# Antibody replacements against a DUF370 domain-containing protein

The target is a DUF370 domain-containing protein from Chloroflexota.

Target sequence: MSSELIHVGFDNYLTLDRVLAVASPASAPMKRMVQRAKEQHRAIDLTSGRRTKAVVVMQEEWVTLIAITPETFHSRVSSMKHAAAD

Starting antibody Fv, numbered sequentially along each chain: VH: QVQLVQSGAEVKETGESLNISCKVSGNSSSILGISWVRQMPGNGLEWMGRINLISSRTNYRPSFQGHVTISADKSTSTAYLQWRSLKASDTAMYYCARSEPTGIVVSGDGLPLDIWGQGTMVTVSS VL: EIVMTQSPLTLPVTPGAPASISCRSSQSLLHSNGLTYLDWYLQKPGQSPQLLIYLVSNRDSGVPDRFSGSGSGTDFTLKISRVEAEDVGVYYCMQSLQLSDFGQGTRLEIK

Here is the predicted structure of the unmutated complex.
Amino acid sequence: MSSELIHVGFDNYLTLDRVLAVASPASAPMKRMVQRAKEQHRAIDLTSGRRTKAVVVMQEEWVTLIAITPETFHSRVSSMKHAAAD
Amino acid sequence: QVQLVQSGAEVKETGESLNISCKVSGNSSSILGISWVRQMPGNGLEWMGRINLISSRTNYRPSFQGHVTISADKSTSTAYLQWRSLKASDTAMYYCARSEPTGIVVSGDGLPLDIWGQGTMVTVSS
Amino acid sequence: EIVMTQSPLTLPVTPGAPASISCRSSQSLLHSNGLTYLDWYLQKPGQSPQLLIYLVSNRDSGVPDRFSGSGSGTDFTLKISRVEAEDVGVYYCMQSLQLSDFGQGTRLEIK
């Protein structure tokens, strides 16, 4: 089981193997998921006050807000996997 | 499984230098930070400071800043606690402890100490 | 520095009975990221400390569900629903919002 760390801006990192999904914050289902996580005290704001550009759905009902896009997140994951394969 | 293995017990005199180590072993590649915790005889736990193993930044409790140095060698996954000049009041058990994101997080501060070393007893005679 | 105050400092408990330990911080442990940086540790006799609860209420892997944490802001509680002999030791709360500070510890004893 990998415990690789993915940089998500502002010296914040996430444990990649606990990420279930990364999506835009704009859709109604995502907004509801974020609101529920906030109510359960399982929402983490890693934006440092900047605009939320992605919602990261994590294991155990945790939700993380980040200021990089889902595309940037995916690009960083891909770079890590190619480097590890070498 | 990840383990923290500390160097052996030390018996020293005041004024001597000392370097104790904490080696991270096991099959985990994810190590964010190592904290050092002091426990004086008969007393509770006292956080001393931390090193981030990714950035090499250190943070110290002010009462320890200048008295001890925390460092790491990334190539061996080993953290160090060093004194240039020991005092009798440095007699204590010293633990290292790993910060791991227990499924959530990850900023360089505020992580729980999820794995602890076995401790290094340091005895300083005057 | 955040002062962490535990009560009681010694807690004698009959086996099978519930136990409750209070921890109060000198300032709020709530971070602007939404997390509250309060953890609980147990040091059993002759052993290294071990993590029990992180971020107020999350049990570490392998910690029995008879342990629970709650609280917010400056007031936090660790509860053990049914104390067992293996639960003997010293319990510490710790804040990690600004550097880190332990409470003074609560020694749980079987009477």

All structures, and every judgement of whether a replacement strengthens or weakens binding, come from computation rather than measurement.

## G to N at VH position 103, L to N at VL position 35

VH G103, in CDR-H3, grazes target T15, R18 and M58, while VL L35, in CDR-L1, rests against target I44 and W62. With asparagine at both sites, the candidate is predicted to bind more poorly than the starting design. No reliable pose emerges, but a polar residue at VL 35 may suit that hydrophobic surface less well.

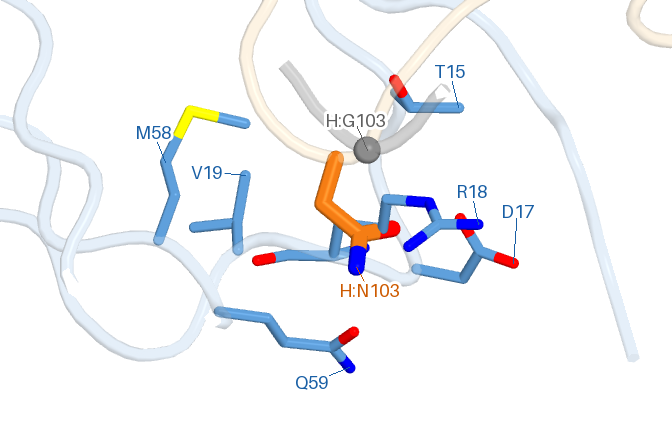
G to N at VH 103, overlaid on the earlier pose near target T15, R18 and M58, with the old residue gray, the new orange and the target blue. Here and below, any dashes link polar atoms that lie close in one sampled model; the description keeps to bonds found in a majority of the models.

## I to G at VH position 104, V to Y at 106

In CDR-H3, I104 contacts target I44 and W62; V106 lies against target Y13 and L14 and shares a backbone hydrogen bond with Y13. The candidate is predicted to bind more tightly and becomes the current lead.

VH G104 now bonds to the backbone of target T15. VH Y106 keeps the Y13 bond and covers target L5 and T15, while VH T102 and V105 gain packing against target W62 and L14, respectively. Glycine may let the loop settle along the target strand, although its effect cannot be separated from the tyrosine's.

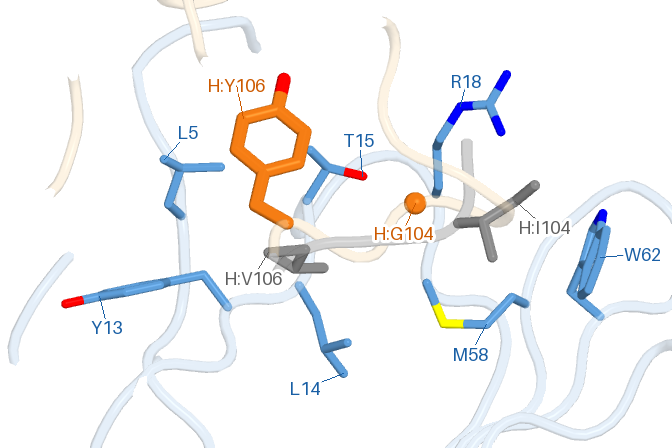
I to G at VH 104 and V to Y at 106, with target L5, Y13, T15 and W62.

## E to N at VH position 100, G to L at 104

VH E100 brushes target R18, and VH G104 hydrogen-bonds to target T15. Predicted binding worsens. VH L104 retains a backbone bond and reaches target R18, M58 and W62, but VH T102 leaves W62 and VH N100 has no stable contact. Crowding in the loop, or losing a negative charge near R18, may outweigh the added packing.

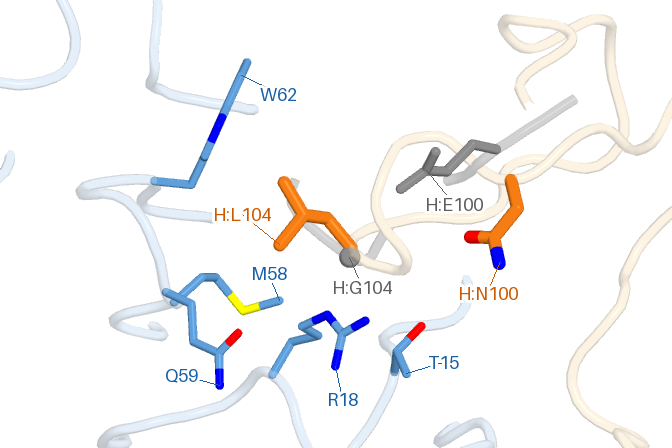
E to N at VH 100 and G to L at 104, with target T15, R18 and W62.

## N to W at VL position 33, L to W at 55

N33 in CDR-L1 touches target I44 and D45, bonding backbone to backbone with D45; L55 in CDR-L2 meets target W62. With two tryptophans, the antibody is expected to bind less well.

VL W33 spreads over target K38, A43, D45 and L65 without the backbone bond, and VL W55 stays against W62. VL N58 also loses its bond to target R42. New hydrogen bonds from VH S107 and VL S32 apparently fail to compensate.

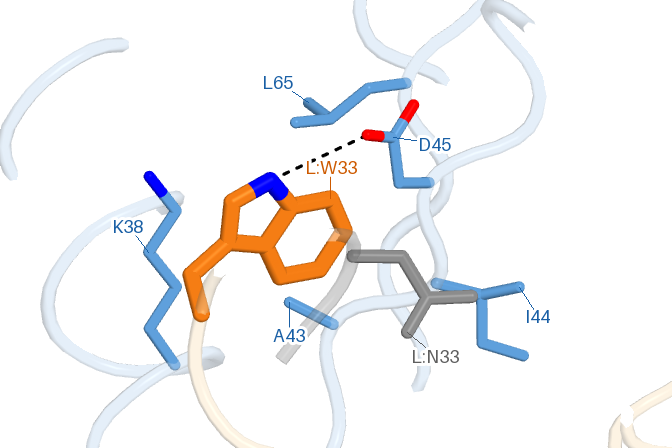
N to W at VL 33, with the earlier antibody overlaid on the new pose near target K38, D45 and L65.

## R to K at VH position 57, S to K at 107

R57 in CDR-H2 forms a salt bridge with target D11, while VH S107 skims target D11 and N12. The pair is computed to reduce affinity. VH K57 has no lasting contact and K107 remains peripheral, suggesting that positive charge alone cannot replace arginine's reach and geometry.

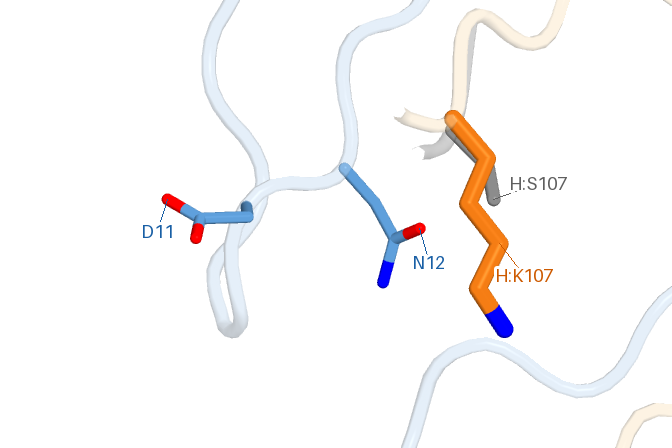
S to K at VH 107, beside target D11 and N12.

## S to A at VH position 30, P to F at 101; N to I at VL position 33, L to Y at 35

VH S30 and P101 lightly touch target S3 and T15, respectively. Both VL residues contact target I44, and N33 also bonds to target D45. Predicted affinity sinks far below that of the current lead. Without a dependable pose, the loss cannot be assigned to any one replacement.

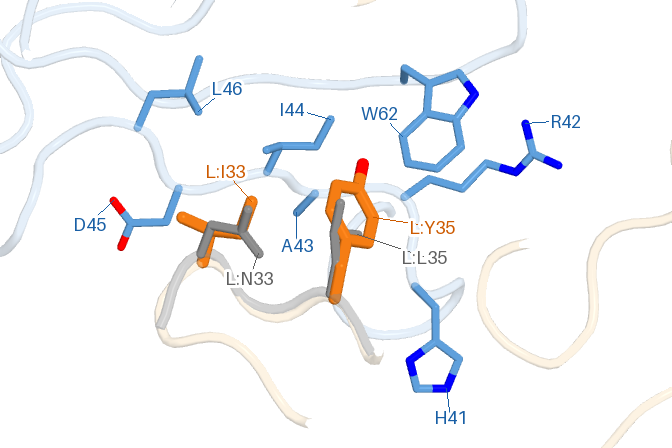
N to I at VL 33 and L to Y at 35, overlaid on the earlier pose near target I44, D45 and W62.

## S to N at VH position 29, S to E at 30, E to D at 100, T to N at 102

In CDR-H1, S29 contacts target S2 and S30 grazes target S3. In CDR-H3, E100 brushes target R18 and T102 leans on target W62. Against the current lead, this candidate is predicted to be a much poorer binder. Its placement is too uncertain for contacts to explain why.

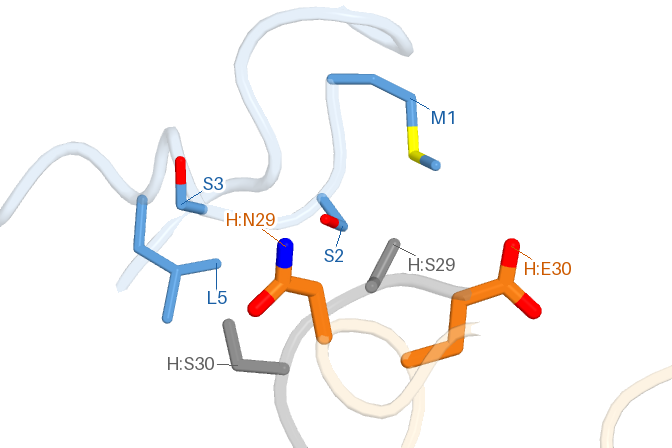
S to N at VH 29 and S to E at 30, overlaid on the earlier pose near target S2 and S3.

## S to I at VH position 30, G to S at 33, I to L at 54, V to I at 105

VH S30 skims target S3, and VH G33 has no stable contact. VH I54 lies against target L5 and Y13, and VH V105 against target L14, I44 and L46. Modelled binding is far looser. No trustworthy pose results, leaving the cause unresolved.

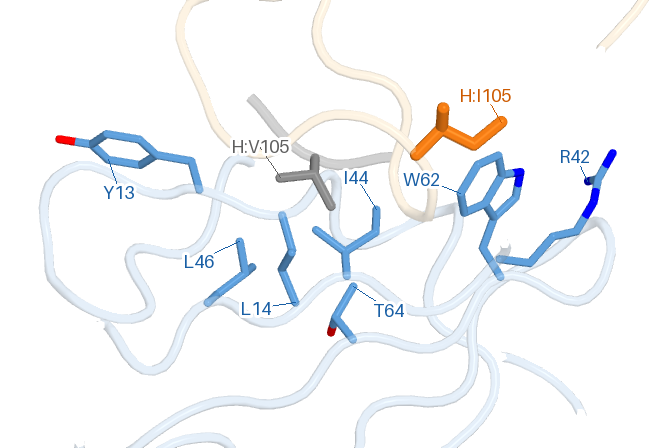
V to I at VH 105, overlaid on the earlier pose near target L14, I44 and L46.

## G to N at VH position 103, V to I at 105

VH G103 only brushes target R18, M58 and W62, whereas VH V105 sits against target L14, I44 and L46. Predicted binding improves, and both replacements enter the current lead.

VH N103 makes a backbone hydrogen bond to target R18 and contacts target W62, which VH T102 releases. VH I105 meets target L14, I44, W62 and T64, plausibly filling this largely hydrophobic patch better. Each replacement also appears in an earlier, poorer candidate, so a failed combination need not condemn its parts.

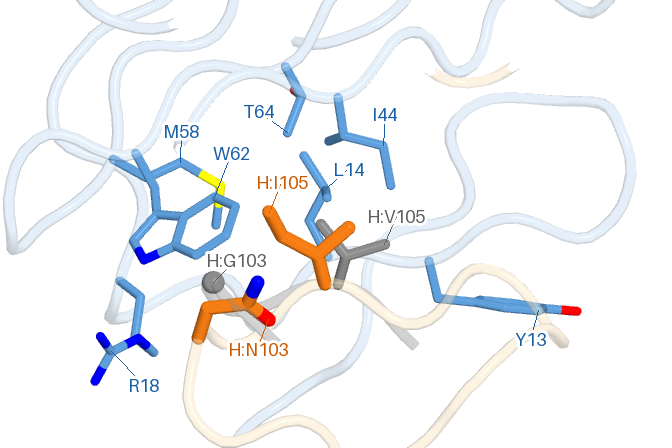
G to N at VH 103 and V to I at 105, with target L14, R18, I44 and W62.

## S to I at VH position 30, N to V at 103, Y to E at 106; L to N at VL position 35

VH S30 grazes target S3, VH N103 engages target R18 and W62, and VH Y106 covers target L5 and Y13. VL L35 meets target I44 and W62. The antibody is expected to end up binding much worse. There is no reliable pose, but placing glutamate and asparagine against hydrophobic surfaces is a plausible cost.

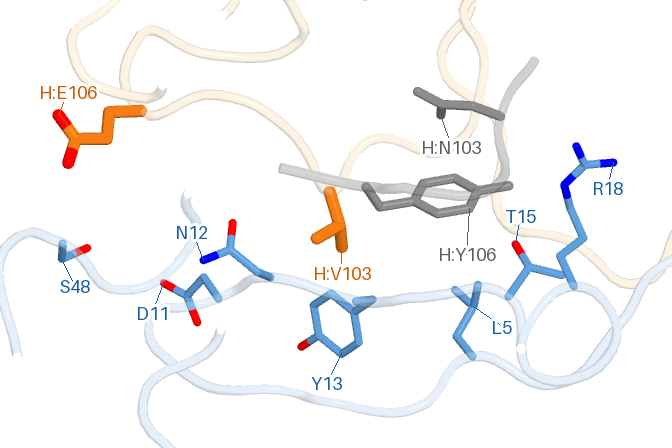
N to V at VH 103 and Y to E at 106, overlaid on the earlier pose near target L5, Y13 and R18.

## H to N at VL position 31, N to R at 58

VL H31 has no persistent contact, while N58 in CDR-L2 hydrogen-bonds to target R42. The pair is predicted to reduce affinity. VL R58 bonds to the backbone of target H41 and reaches target W62, but brings its positive charge near R42. Repulsion, along with lost packing between VL L55 and W62, may explain the decline; VL N31 remains uninvolved.

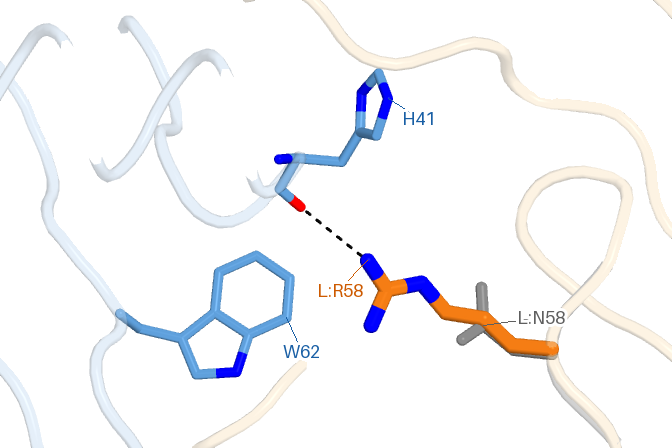
N to R at VL 58, with the earlier antibody overlaid on the new pose near target H41 and W62.

## N to S at VH position 27, T to P at 102; L to F at VL position 35, L to I at 55

VH N27 makes no stable contact, and VH T102 skims target R18. Both VL leucines touch target W62, with L35 also meeting target I44. Predicted affinity rises above that of the current lead, and all four replacements are carried forward.

VL F35 covers target A43 as well as I44 and W62. VL I55 stays against W62, joined by VL Y54, while VL S57 and N58 gain hydrogen bonds to target H41. A closer VL fit seems likely, although VH P102 could help by stiffening its loop.

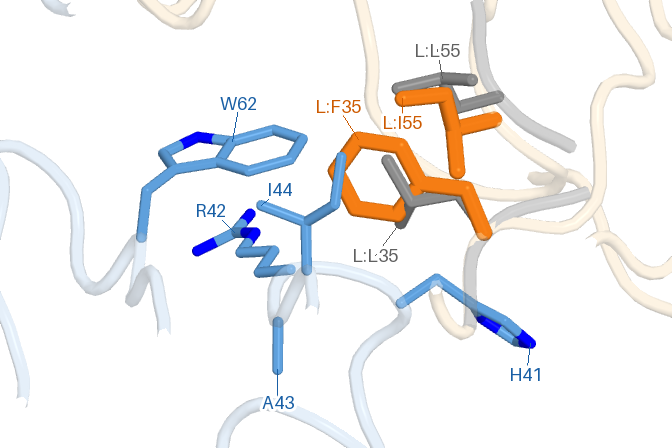
L to F at VL 35 and L to I at 55, with target H41, A43, I44 and W62.

## S to R at VH position 29, N to S at 103; F to H at VL position 35, S to L at 57

VH S29, VH N103 and VL S57 hydrogen-bond to target S3, R18 and H41, respectively. VL F35 covers target A43, I44 and W62. The replacements are predicted to leave a far poorer binder.

VH R29 forms a salt bridge with target E4, VH S103 preserves its predecessor's contacts, and VL H35 bonds to the A43 backbone while still touching I44 and W62. However, VL L57 and N58 both lack the bonds to H41. That loss and the more polar ring at VL 35 may be responsible.

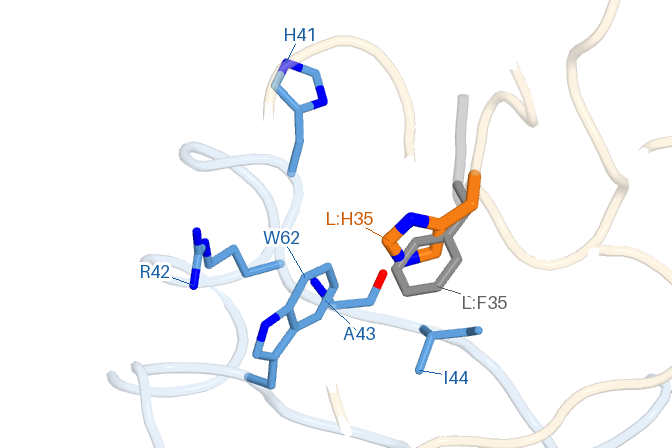
F to H at VL 35, with target A43, I44 and W62.

## I to G at VH position 31, I to V at 105

VH I31 has no lasting target contact; VH I105 lies against target L14, I44, W62 and T64. Computed binding is much looser. VH V105 still reaches the patch but no longer meets W62. VL Y54 and I55 also lose W62, and VL S57 its bond to target H41. The smaller side chain or a more flexible CDR-H1 may shift the wider fit.

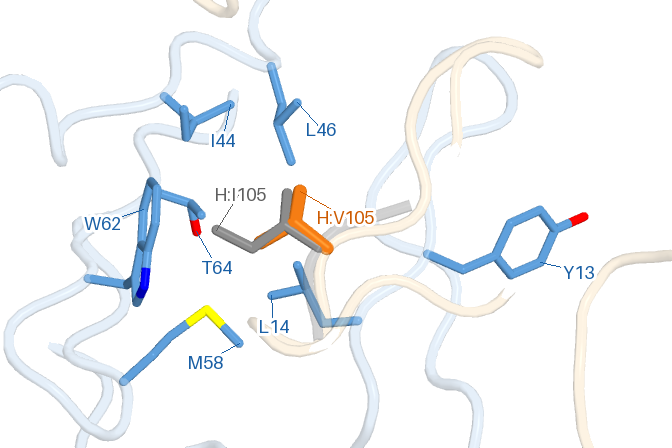
I to V at VH 105, with target L14, I44, W62 and T64.

## Y to I at VH position 106, S to Y at 107; G to I at VL position 34, Y to L at 37

VH Y106 contacts target L5 and Y13. The others touch lightly: VH S107 at target N12, I44 and L46, VL G34 at target A43, and VL Y37 at target I44. Predicted binding worsens.

VH I106 preserves the tyrosine's contacts, VH Y107 reaches I44, and VL I34 adds packing around A43, while VL L37 disengages. VL N33 loses its backbone bond to target D45, suggesting that added bulk displaces CDR-L1.

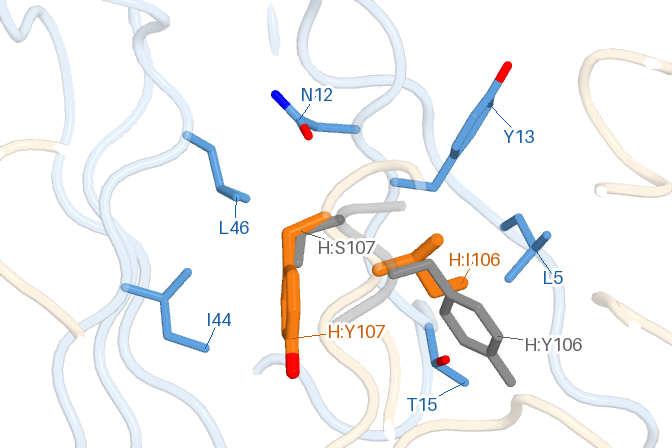
Y to I at VH 106 and S to Y at 107, with target L5, Y13 and I44.

## F to N at VL position 35, I to L at 55

VL F35 covers target A43, I44 and W62, and VL I55 adjoins W62. The resulting antibody is expected to bind worse. VL N35 bonds to the A43 backbone and keeps I44 but gives up W62, which VL L55 still touches. Both VL bonds to target H41 disappear. These losses apparently outweigh new VH contacts, including a salt bridge to target D11.

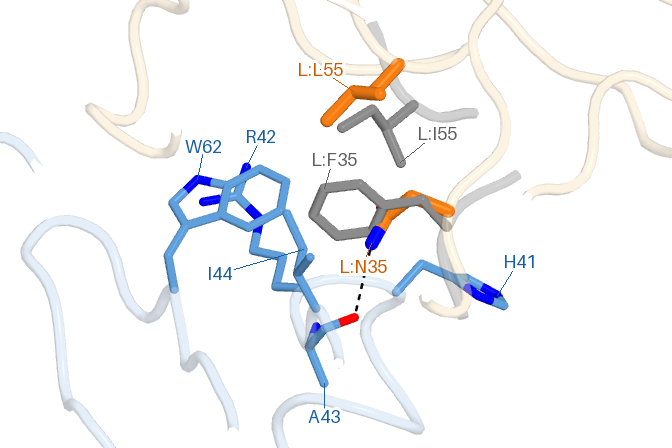
F to N at VL 35 and I to L at 55, with target H41, A43, I44 and W62.

## S to P at VH position 30, G to S at 108

Neither S30 in CDR-H1 nor G108 in CDR-H3 consistently touches the target. Predicted affinity falls below that of the current lead. The new residues also stay clear, while VH N103 trades its backbone bond to target R18 for other bonds to R18 and Q59. The contacts offer no clear explanation.

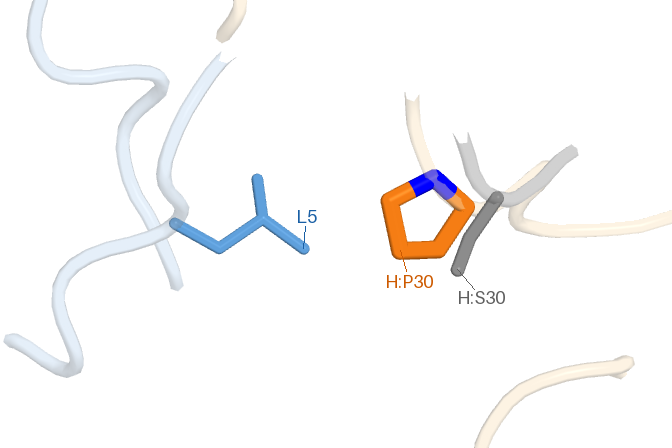
S to P at VH 30, with target L5.

## The final design and what the predictions favor

The best design is the twelfth candidate, predicted to bind far better than the starting design, with moderate confidence in its modelled interface. It carries S27, P102, N103, G104, I105 and Y106 in VH, and F35 and I55 in VL.

Final sequence: VH: QVQLVQSGAEVKETGESLNISCKVSGSSSSILGISWVRQMPGNGLEWMGRINLISSRTNYRPSFQGHVTISADKSTSTAYLQWRSLKASDTAMYYCARSEPPNGIYSGDGLPLDIWGQGTMVTVSS VL: EIVMTQSPLTLPVTPGAPASISCRSSQSLLHSNGFTYLDWYLQKPGQSPQLLIYIVSNRDSGVPDRFSGSGSGTDFTLKISRVEAEDVGVYYCMQSLQLSDFGQGTRLEIK

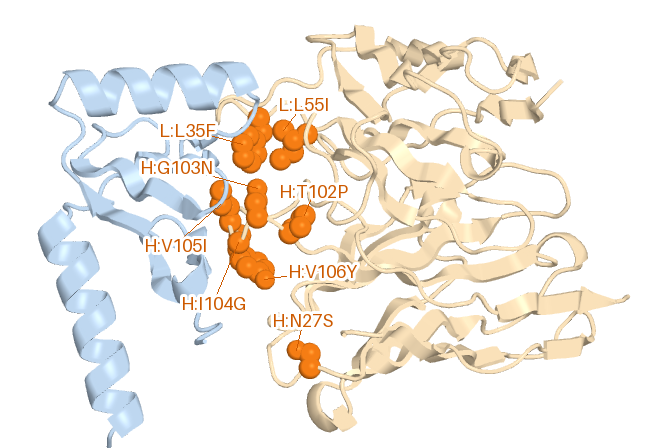
The final complex, with the target pale blue, the antibody pale orange and side chains differing from the start as orange spheres.

The predictions favor a CDR-H3 whose backbone hydrogen-bonds to target Y13, T15 and R18. The preferred combination has asparagine at VH 103, glycine at 104, isoleucine at 105 against target L14, I44 and W62, and a large hydrophobic or aromatic residue at 106 over target L5 and Y13.

In VL, they favor phenylalanine at 35 and an aliphatic residue at 55 around target W62. Small polar residues at VL 33, 57 and 58 maintain the hydrogen bonds to target D45, H41 and R42.

They disfavor polar replacements at VL 35, bulk at VL 33, VL 34 or VH 104, and positive charge beside target R42. Extra contacts repeatedly fail to pay for lost hydrogen bonds to target D45 or H41. Because every candidate combines replacements, these preferences for individual positions remain inferences.